Client: The target is the bacterial glycerol operon regulatory protein.

Target sequence: MDAKKKKTNLSSVGNTLCILNCFTVEQPEKRVTDIARELDLGKSTVSRLLATLASEGYVKKNPETQKFSLGLRLLSLASTLTSNLEIVREARPVLQQLVQETSESAQIAEIEGNRMIYVDQVKCKQPIRILAHIGRINPIHCTGSGRLLLAYQSEKRQQELLHGELMKYTPNTETDPVKIQKDLETIKNQGYCIITNELIEGVVSISAPIRDYRERVISAISVVGPLNRLTEEKIIFCRNRVQKAGREISKKMGCISEYFI

Starting minibinder: MKISEKLKGYSPYYFLLGIFYNIKKKFEKEGYKEEAEKLEKLIDENEREFKRIVIEKGFKPEEIKDFAEEFVFKNLGEKLIKILKN

The predicted pose of the binder on its target:
């Protein structure tokens, strides 16, 4: 998050995008002053950009608190994007069934640039909230879906994505690229990734690949839940169900080589 | 809004492409590398054009299945037969 403030001094369009990215599930409303400080921008600049965004529905202002939040126009854009994604169109029923079977939230993730993005999610009905959220910048090295997707990248791409300083989010976040690369080989050989406590303490993520008709890993399906519900026995159950769901979606995407001799 | 309820239908097309992709793999395994490369290019072209037409015309899911079968046969199956000349 803080590194982005140093990148945003380039243009009005760039600044506008950075403003939109300031809003998170953890902080869904923010004042002009909060945003200006976070992005190292003048208050008048942020205020004018927010006014423009508000006029088009991309943000809204709470008149009682004077805080801004994301607006409904973004839902329309997201709906347009996801309506055209082949994997979302074929995968949602499988994702729904996975949540029903495991009682844990499930999601589908892709790599975009140097980050991992959730492209679909179905939330479980459990009352306990896990704050792993769509819309956040998701690090590749320490999320279950991210590390799984990384394991199926080329060696050159793996080196690029692990280059430089890897952020430590918890005492358990693995930041040693040598140890991560050994784990990537294990993940590739076993066909799943289980990560505990790395992005968020008390959270377990279990992920498996989704393949297209060329057998390339194009996305990851995962379940995520709290450590106190995900006992060793439930982790094994969830792993088996996540792997099955990944194969079901892969079959819908034309990955059918198991049916050929 | 639940997108999956509106947007079913591409699975039949990708199943057919999966068949041709596995034929390509068999060509490679049996040493027919030129034929495999030709088939791979035809698969890529078919996918690109199929997506363009489906988006442009806004086909419903049931229309996608019927179109997929005809489009793959005419534009990939017939061309594969030409590749198989001995």
């Amino acid at each position: 998050m803080d590194a982005k403030k140093k990148k945003t001094n380039l243009s009005s369009v760039g600044n506008t995008l950075c403003i939109l990215n300031c809003f998170t599930v953890e902080q869904p409303e923010k004042r002009v002053t909060d945003i200006a400080r976070e992005l190292d921008l003048g208050k008048s600049t942020v205020s004018r950009l927010l006014a423009t965004l508000a006029s088009e529905g991309y943000v809204k202002k709470n008149p009682e608190t004077q805080k801004f939040s994301l607006g409904l126009r973004l839902l329309s854009l997201a709906s347009t994007l996801t309506s055209n994604l082949e994997i979302v169109r074929e995968a949602r029923p499988v994702l729904q069934q996975l949540v029903q079977e495991t009682s844990e939230s499930a999601q589908i993730a892709e790599i975009e640039g140097n980050r991992m993005i959730y492209v679909d999610q179905v939330k479980c009905k459990q009352p306990i909230r896990i704050l792993a959220h769509i819309g956040r910048i998701n690090p590749i090295h320490c999320t279950g879906s991210g590390r799984l997707l990384l394991a199926y990248q080329s060696e050159k791409r793996q080196q690029e994505l692990l280059h430089g300083e890897l952020m430590k989010y918890t005492p358990n976040t693995e930041t040693d690229p040598v140890k991560i690369q050994k784990d990537l080989e294990t993940i590739k050989n076993q066909g799943y990734c289980i990560i505990t406590n790395e992005l968020i303490e008390g959270v377990v993520s279990i992920s498996a690949p989704i393949r297209d008709y060329r057998e390339r890993v194009i996305s990851a399906i995962s379940v995520v839940g709290p450590l106190n519900r995900l006992t060793e026995e439930k982790i094994i159950f969830c792993r088996n169900r996540v792997q099955k769901a990944g194969r079901e979606i892969s079959k819908k995407m034309g990955c059918i080589s198991e049916y050929f001799i | 809004m639940k997108i999956s309820e509106k947007l079913k239908g591409y699975s039949p097309y990708y199943f057919l492409l999966g068949i041709f992709y596995n034929i390509k793999k068999k060509f490679e395994k049996e040493g027919y590398k030129e034929e495999a490369e030709k088939l791979e290019k035809l698969i890529d072209e078919n996918e690109r054009e199929f997506k363009r037409i489906v988006i442009e015309k806004g086909f419903k899911p049931e229309e996608i299945k019927d179109f997929a079968e005809e489009f793959v046969f005419k534009n990939l199956g017939e061309k594969l037969i030409k590749i198989l000349k001995n």

Consultant: All structures and binding outcomes here are computed predictions rather than experimental measurements.

Client: What do the binder swaps Y10W and N22Q do?

Consultant: This variant is superior by the score and becomes the baseline, the design that further swaps build on. W10 keeps the contact with target E86 and the backbone hydrogen bond to target E90, and its larger ring also rests against E90. Q22, one carbon longer than asparagine, still touches target S257 and F260 and adds a hydrogen bond to E215. The binder also repositions, and either swap could explain the gain.

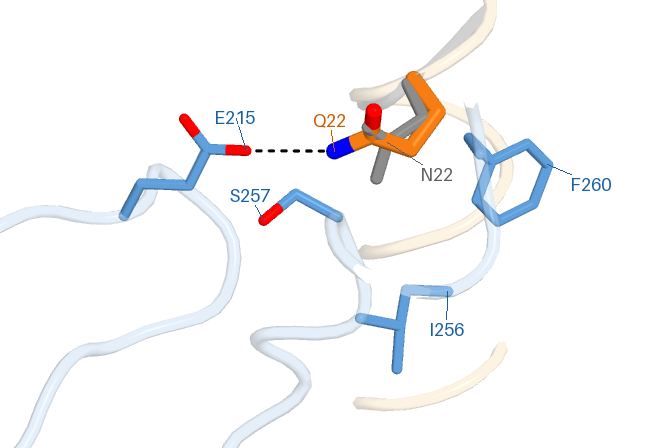
N22Q beside target E215, I256, S257 and F260, with the old side chain gray, the new one orange and target residues blue. These views use one predicted model apiece and draw its polar contacts as dashes; the text counts only contacts that most of the models share.

Client: What about W10K, K25M and E47D?

Consultant: The result is far inferior by the score, with no reliable placement of the binder. In the baseline, W10 lies against target E86 and E90, K25 forms a salt bridge with target E215, and E47 hydrogen-bonds to target Y213. Losing the ring, the charge or the reach could each be responsible.

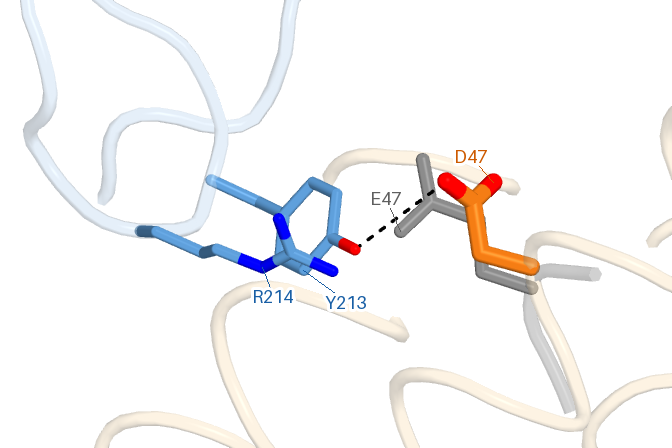
E47D with target Y213 and R214.

Client: And K2M with Y21F?

Consultant: They leave the score about level, so the baseline stays. Binder position 2 has no lasting target contact either way. F21 keeps tyrosine's contacts with target Y213 and R214 and adds E215 as the binder moves, suggesting the hydroxyl is dispensable in this setting.

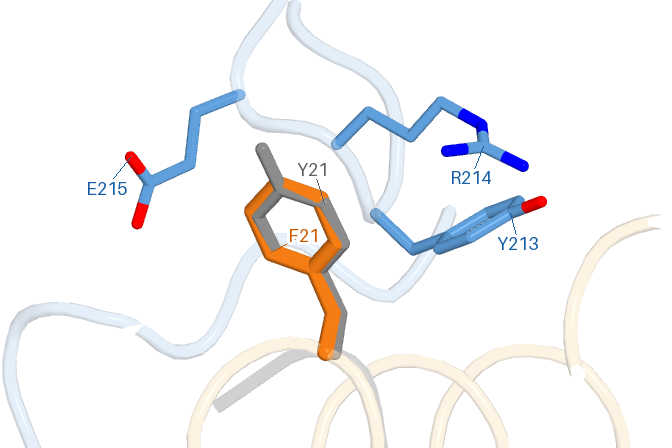
Y21F beside target Y213, R214 and E215.

Client: How do L17I and G18I fare?

Consultant: By the score they are far inferior, and no dependable complex emerges. Both sit in the binder's first helix, where L17 leans on target Y213 and G18 just grazes target Y213, G254 and I256. Isoleucine may be too bulky for glycine's space, and its branch near the backbone may fit poorly at 17.

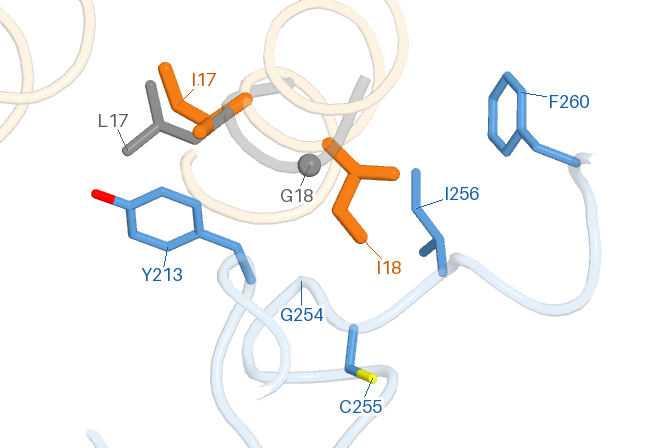
G18I and L17I laid onto the earlier design's pose, near target Y213, G254 and I256.

Client: What happens with I3L, S11D and F15E?

Consultant: This variant is far inferior by the score and cannot be placed with confidence. Binder I3 has no stable contact in the baseline, but S11 meets target E90 and K252, and F15 covers target I256. Aspartate might be repelled by E90, while glutamate puts a charge against a hydrophobic surface.

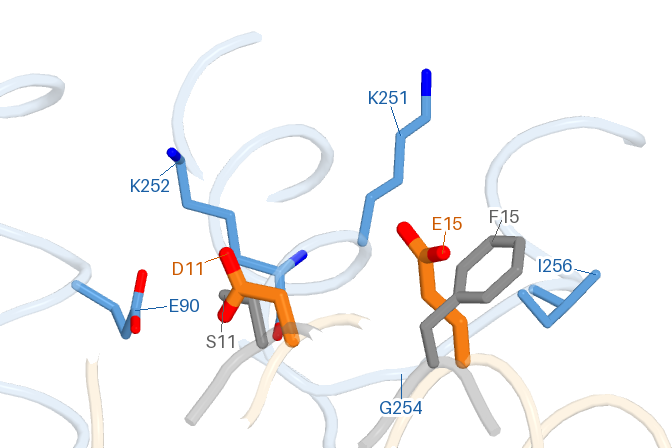
S11D and F15E with target E90, K252 and I256.

Client: What comes of I19W and E40D?

Consultant: The pair is superior by the score, and both carry forward. Where I19 only brushes target I256, the larger W19 lies against I256 and F260. In the second helix, D40 forms a salt bridge with target R214, whereas E40 has no regular partner. The binder resettles, bringing its Y14 against target I87 and its Y21 against target E215. Hydrophobic coverage and charge pairing may both contribute.

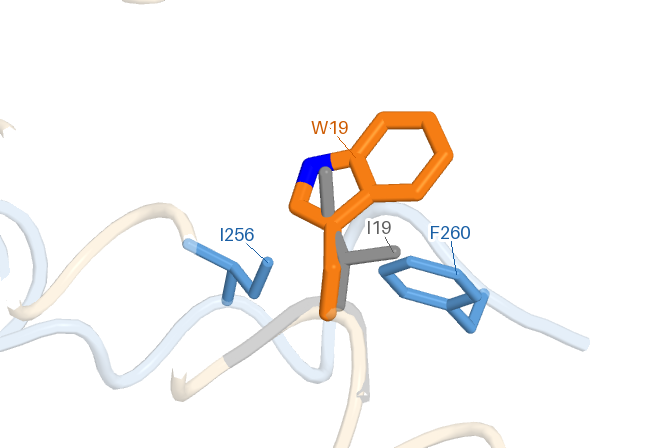
I19W beside target I256 and F260.

Client: How about G18A and K25R?

Consultant: That combination is far inferior by the score. R25 keeps the salt bridge to target E215 but loses lysine's packing there, and A18 now presses on target I256. The binder shifts: despite new contacts with target E86 and Y259, S11 loses its backbone bond to target E90, Y14 leaves target I87, and F15 leaves I256. Perhaps even a methyl at 18 displaces the helix, though K25R may share the blame.

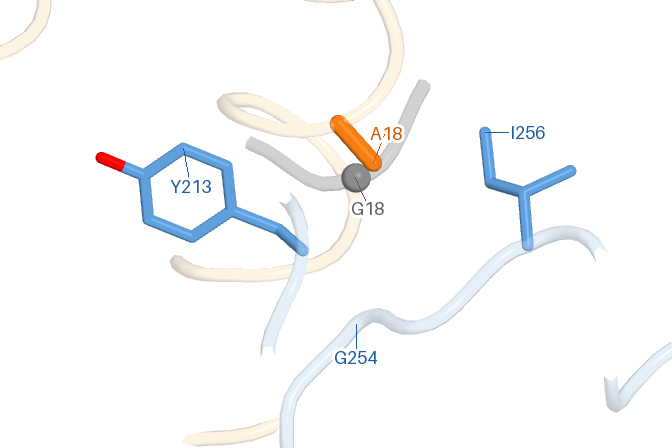
G18A among target Y213, G254 and I256.

Client: What do P12S, Y14F and W19L give?

Consultant: A variant superior by the score, so all three enter the baseline. Binder Y14 touches target I87, Y213 and M253, while F14, lacking the hydroxyl, sits against E86 and M253. L19 keeps tryptophan's contacts with target I256 and F260, so a smaller hydrophobic side chain appears sufficient. Binder position 12 makes no consistent contact, though replacing proline could affect the start of the helix.

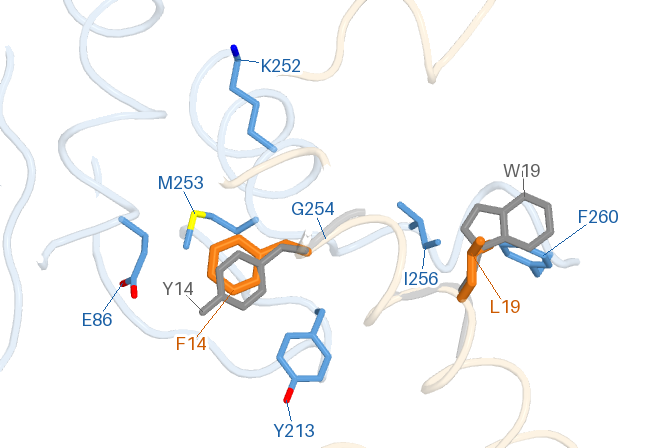
Y14F and W19L with target E86, Y213, M253, I256 and F260.

Client: And L17A together with Y21F?

Consultant: These are inferior by the score. A17 still touches target Y213, but offers less surface. F21 retains the ring contacts but cannot make the hydrogen bond that Y21 now donates to the backbone of target R214. Binder W10 also loses its bond to target E90, and S11 its packing against target K252. Since Y21F is roughly neutral alongside K2M, L17A is the likelier cause, although the baseline differs.

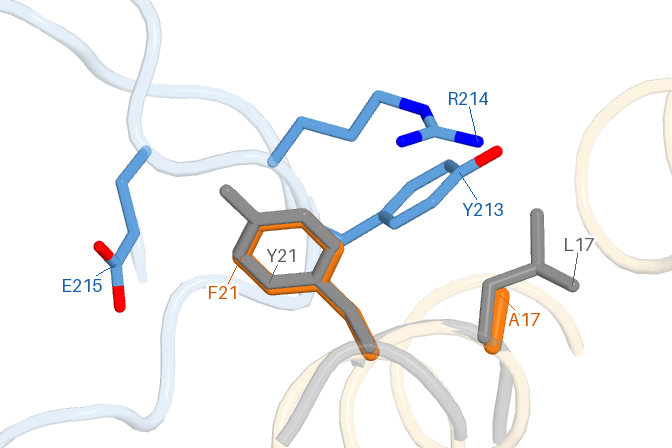
Y21F and L17A near target Y213, R214 and E215.

Client: Where do W10Y, F15Y and L17I lead?

Consultant: To a far inferior score, with no trustworthy binding arrangement. The swaps alter side chains that meet target E86 and E90, I256, and Y213, respectively. The starting binder accommodates Y10, and both variants containing L17I lose their placement, which casts suspicion on that swap without isolating it.

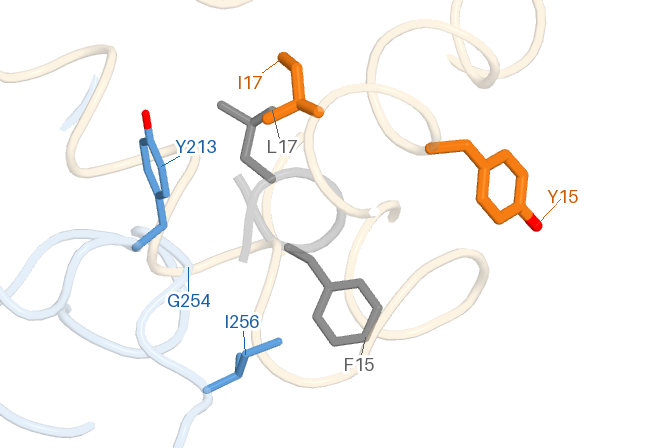
F15Y and L17I laid onto the earlier design's pose, beside target Y213, G254 and I256.

Client: What is the effect of F14Y and F73K?

Consultant: The variant is inferior by the score. With the hydroxyl restored, binder position 14 keeps target M253 but trades E86 for I87. Binder M1 gains target Y259, but D40 loses its salt bridge to target R214, and S11 and K25 lose packing contacts. Position 73, in the binder's third helix, has no persistent target contact, so any effect there is probably indirect.

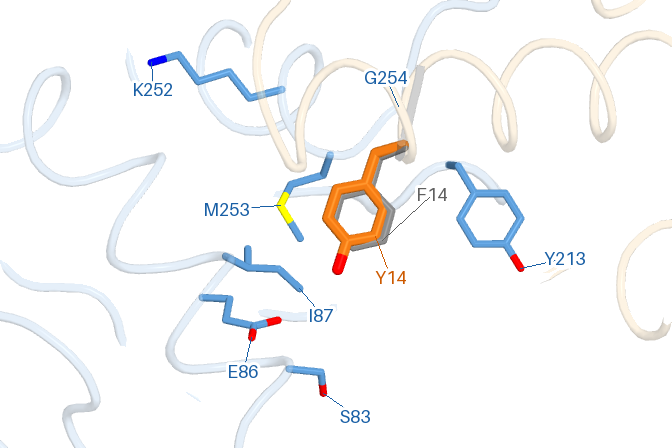
F14Y among target E86, I87, Y213 and M253.

Client: How does Y21W with D44S compare?

Consultant: It is superior by the score and becomes the baseline. W21 lies against target Y213 and R214, giving up tyrosine's E215 contact and its bond to the R214 backbone. S44 replaces a salt bridge to target R214 with a hydrogen bond. Binder K24 also no longer sits close to that arginine. The broader ring or reduced repulsion between positive charges may outweigh the losses.

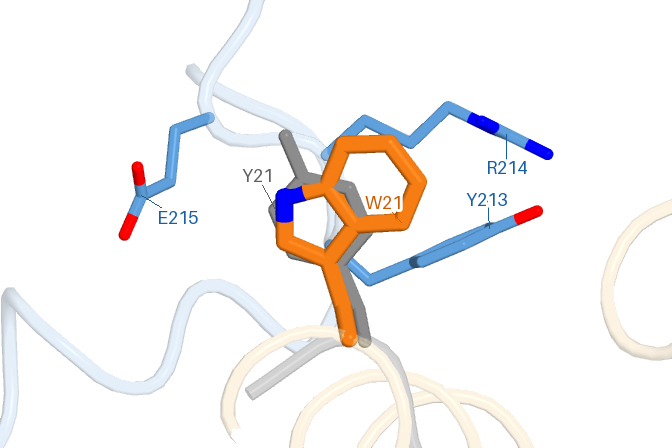
Y21W with target Y213, R214 and E215.

Client: What about F15Y and W21Y?

Consultant: By the score, this pair is inferior. Y15 keeps target I256 but loses Y259. Y21 regains target E215 and the bond to the R214 backbone, and binder Q22 picks up target S257 and F260, yet binder K24 is again near R214. That repulsion or the lost aromatic contact could explain the drop.

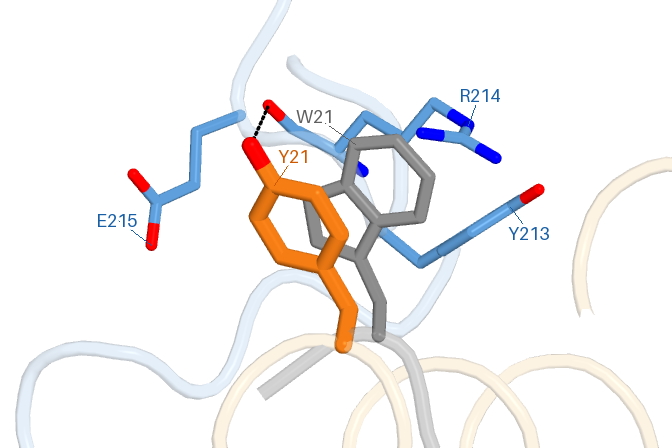
W21Y beside target Y213, R214 and E215.

Client: And F14Y, L19I and W21Y?

Consultant: Together they prove inferior by the score. Y14 keeps target M253 but exchanges E86 for Y213, and I19 only skims target I256, where leucine sits snugly. Y21 recovers its hydrogen bond, again with binder K24 close to target R214. Binder F15 loses target Y259, and Q22 moves from target I256 to S257 and F260. Looser hydrophobic packing is one plausible cause.

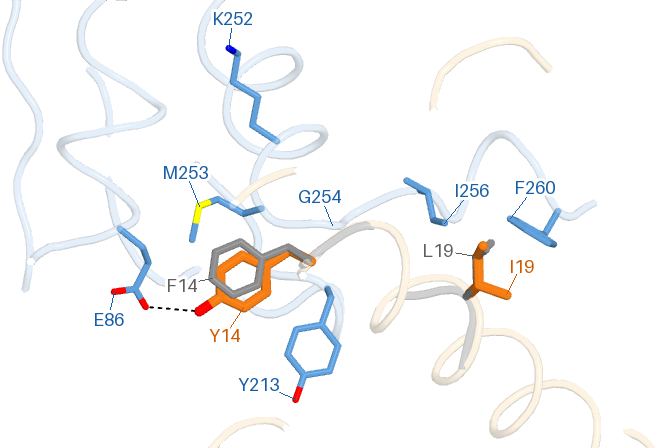
F14Y and L19I with target E86, Y213, M253, I256 and F260.

Client: What do L19Y and E47M do?

Consultant: They make the variant far inferior by the score, leaving its position on the target uncertain. Methionine cannot reproduce E47's hydrogen bond to target Y213, and tyrosine brings a polar group to where L19 meets target I256. Size alone is a weak explanation, since the larger W19 fits an earlier baseline.

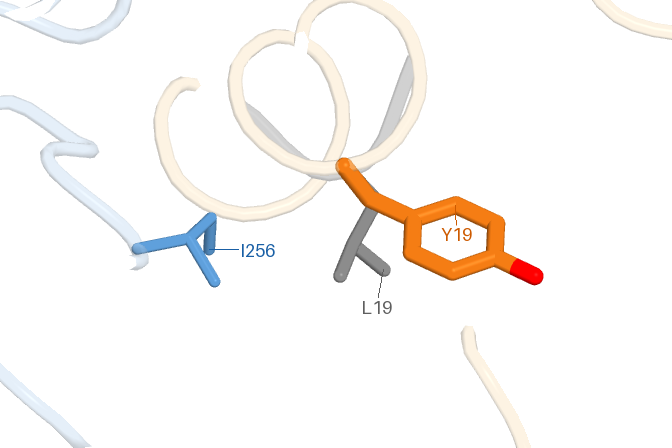
L19Y laid onto the earlier design's pose, next to target I256.

Client: Which design is best overall?

Consultant: The baseline carrying Y10W, P12S, Y14F, I19L, Y21W, N22Q, E40D and D44S. It is far superior to the start by the score, and its interface is predicted with confidence.

Its sequence: MKISEKLKGWSSYFFLLGLFWQIKKKFEKEGYKEEAEKLDKLISENEREFKRIVIEKGFKPEEIKDFAEEFVFKNLGEKLIKILKN

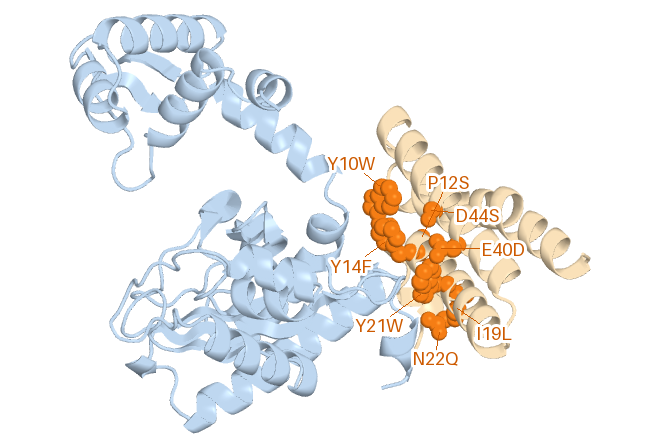
The whole final complex, with the target pale blue, the binder pale orange and side chains that differ from the start as orange spheres.

Client: What does this target want from a binder?

Consultant: The predictions favor a first helix with a broad hydrophobic face: W10 against target E86 and E90, F14 against E86 and M253, F15 against I256 and Y259, L19 against I256, and L17 and W21 against Y213. Glycine at binder position 18 appears to let that helix sit close.

Polar contacts surround this face. Binder S11 bonds through its backbone to target E90, Q22 and K25 engage target E215, D40 and S44 hold target R214, E47 bonds to target Y213, and K51 pairs with target E86.

In the binder, the predictions argue against added bulk at 18, isoleucine or alanine at 17, tyrosine at 14 or 15, acids at 11 or 15, and replacing W10, K25 or E47. Because every variant combines swaps, each of these preferences remains an inference.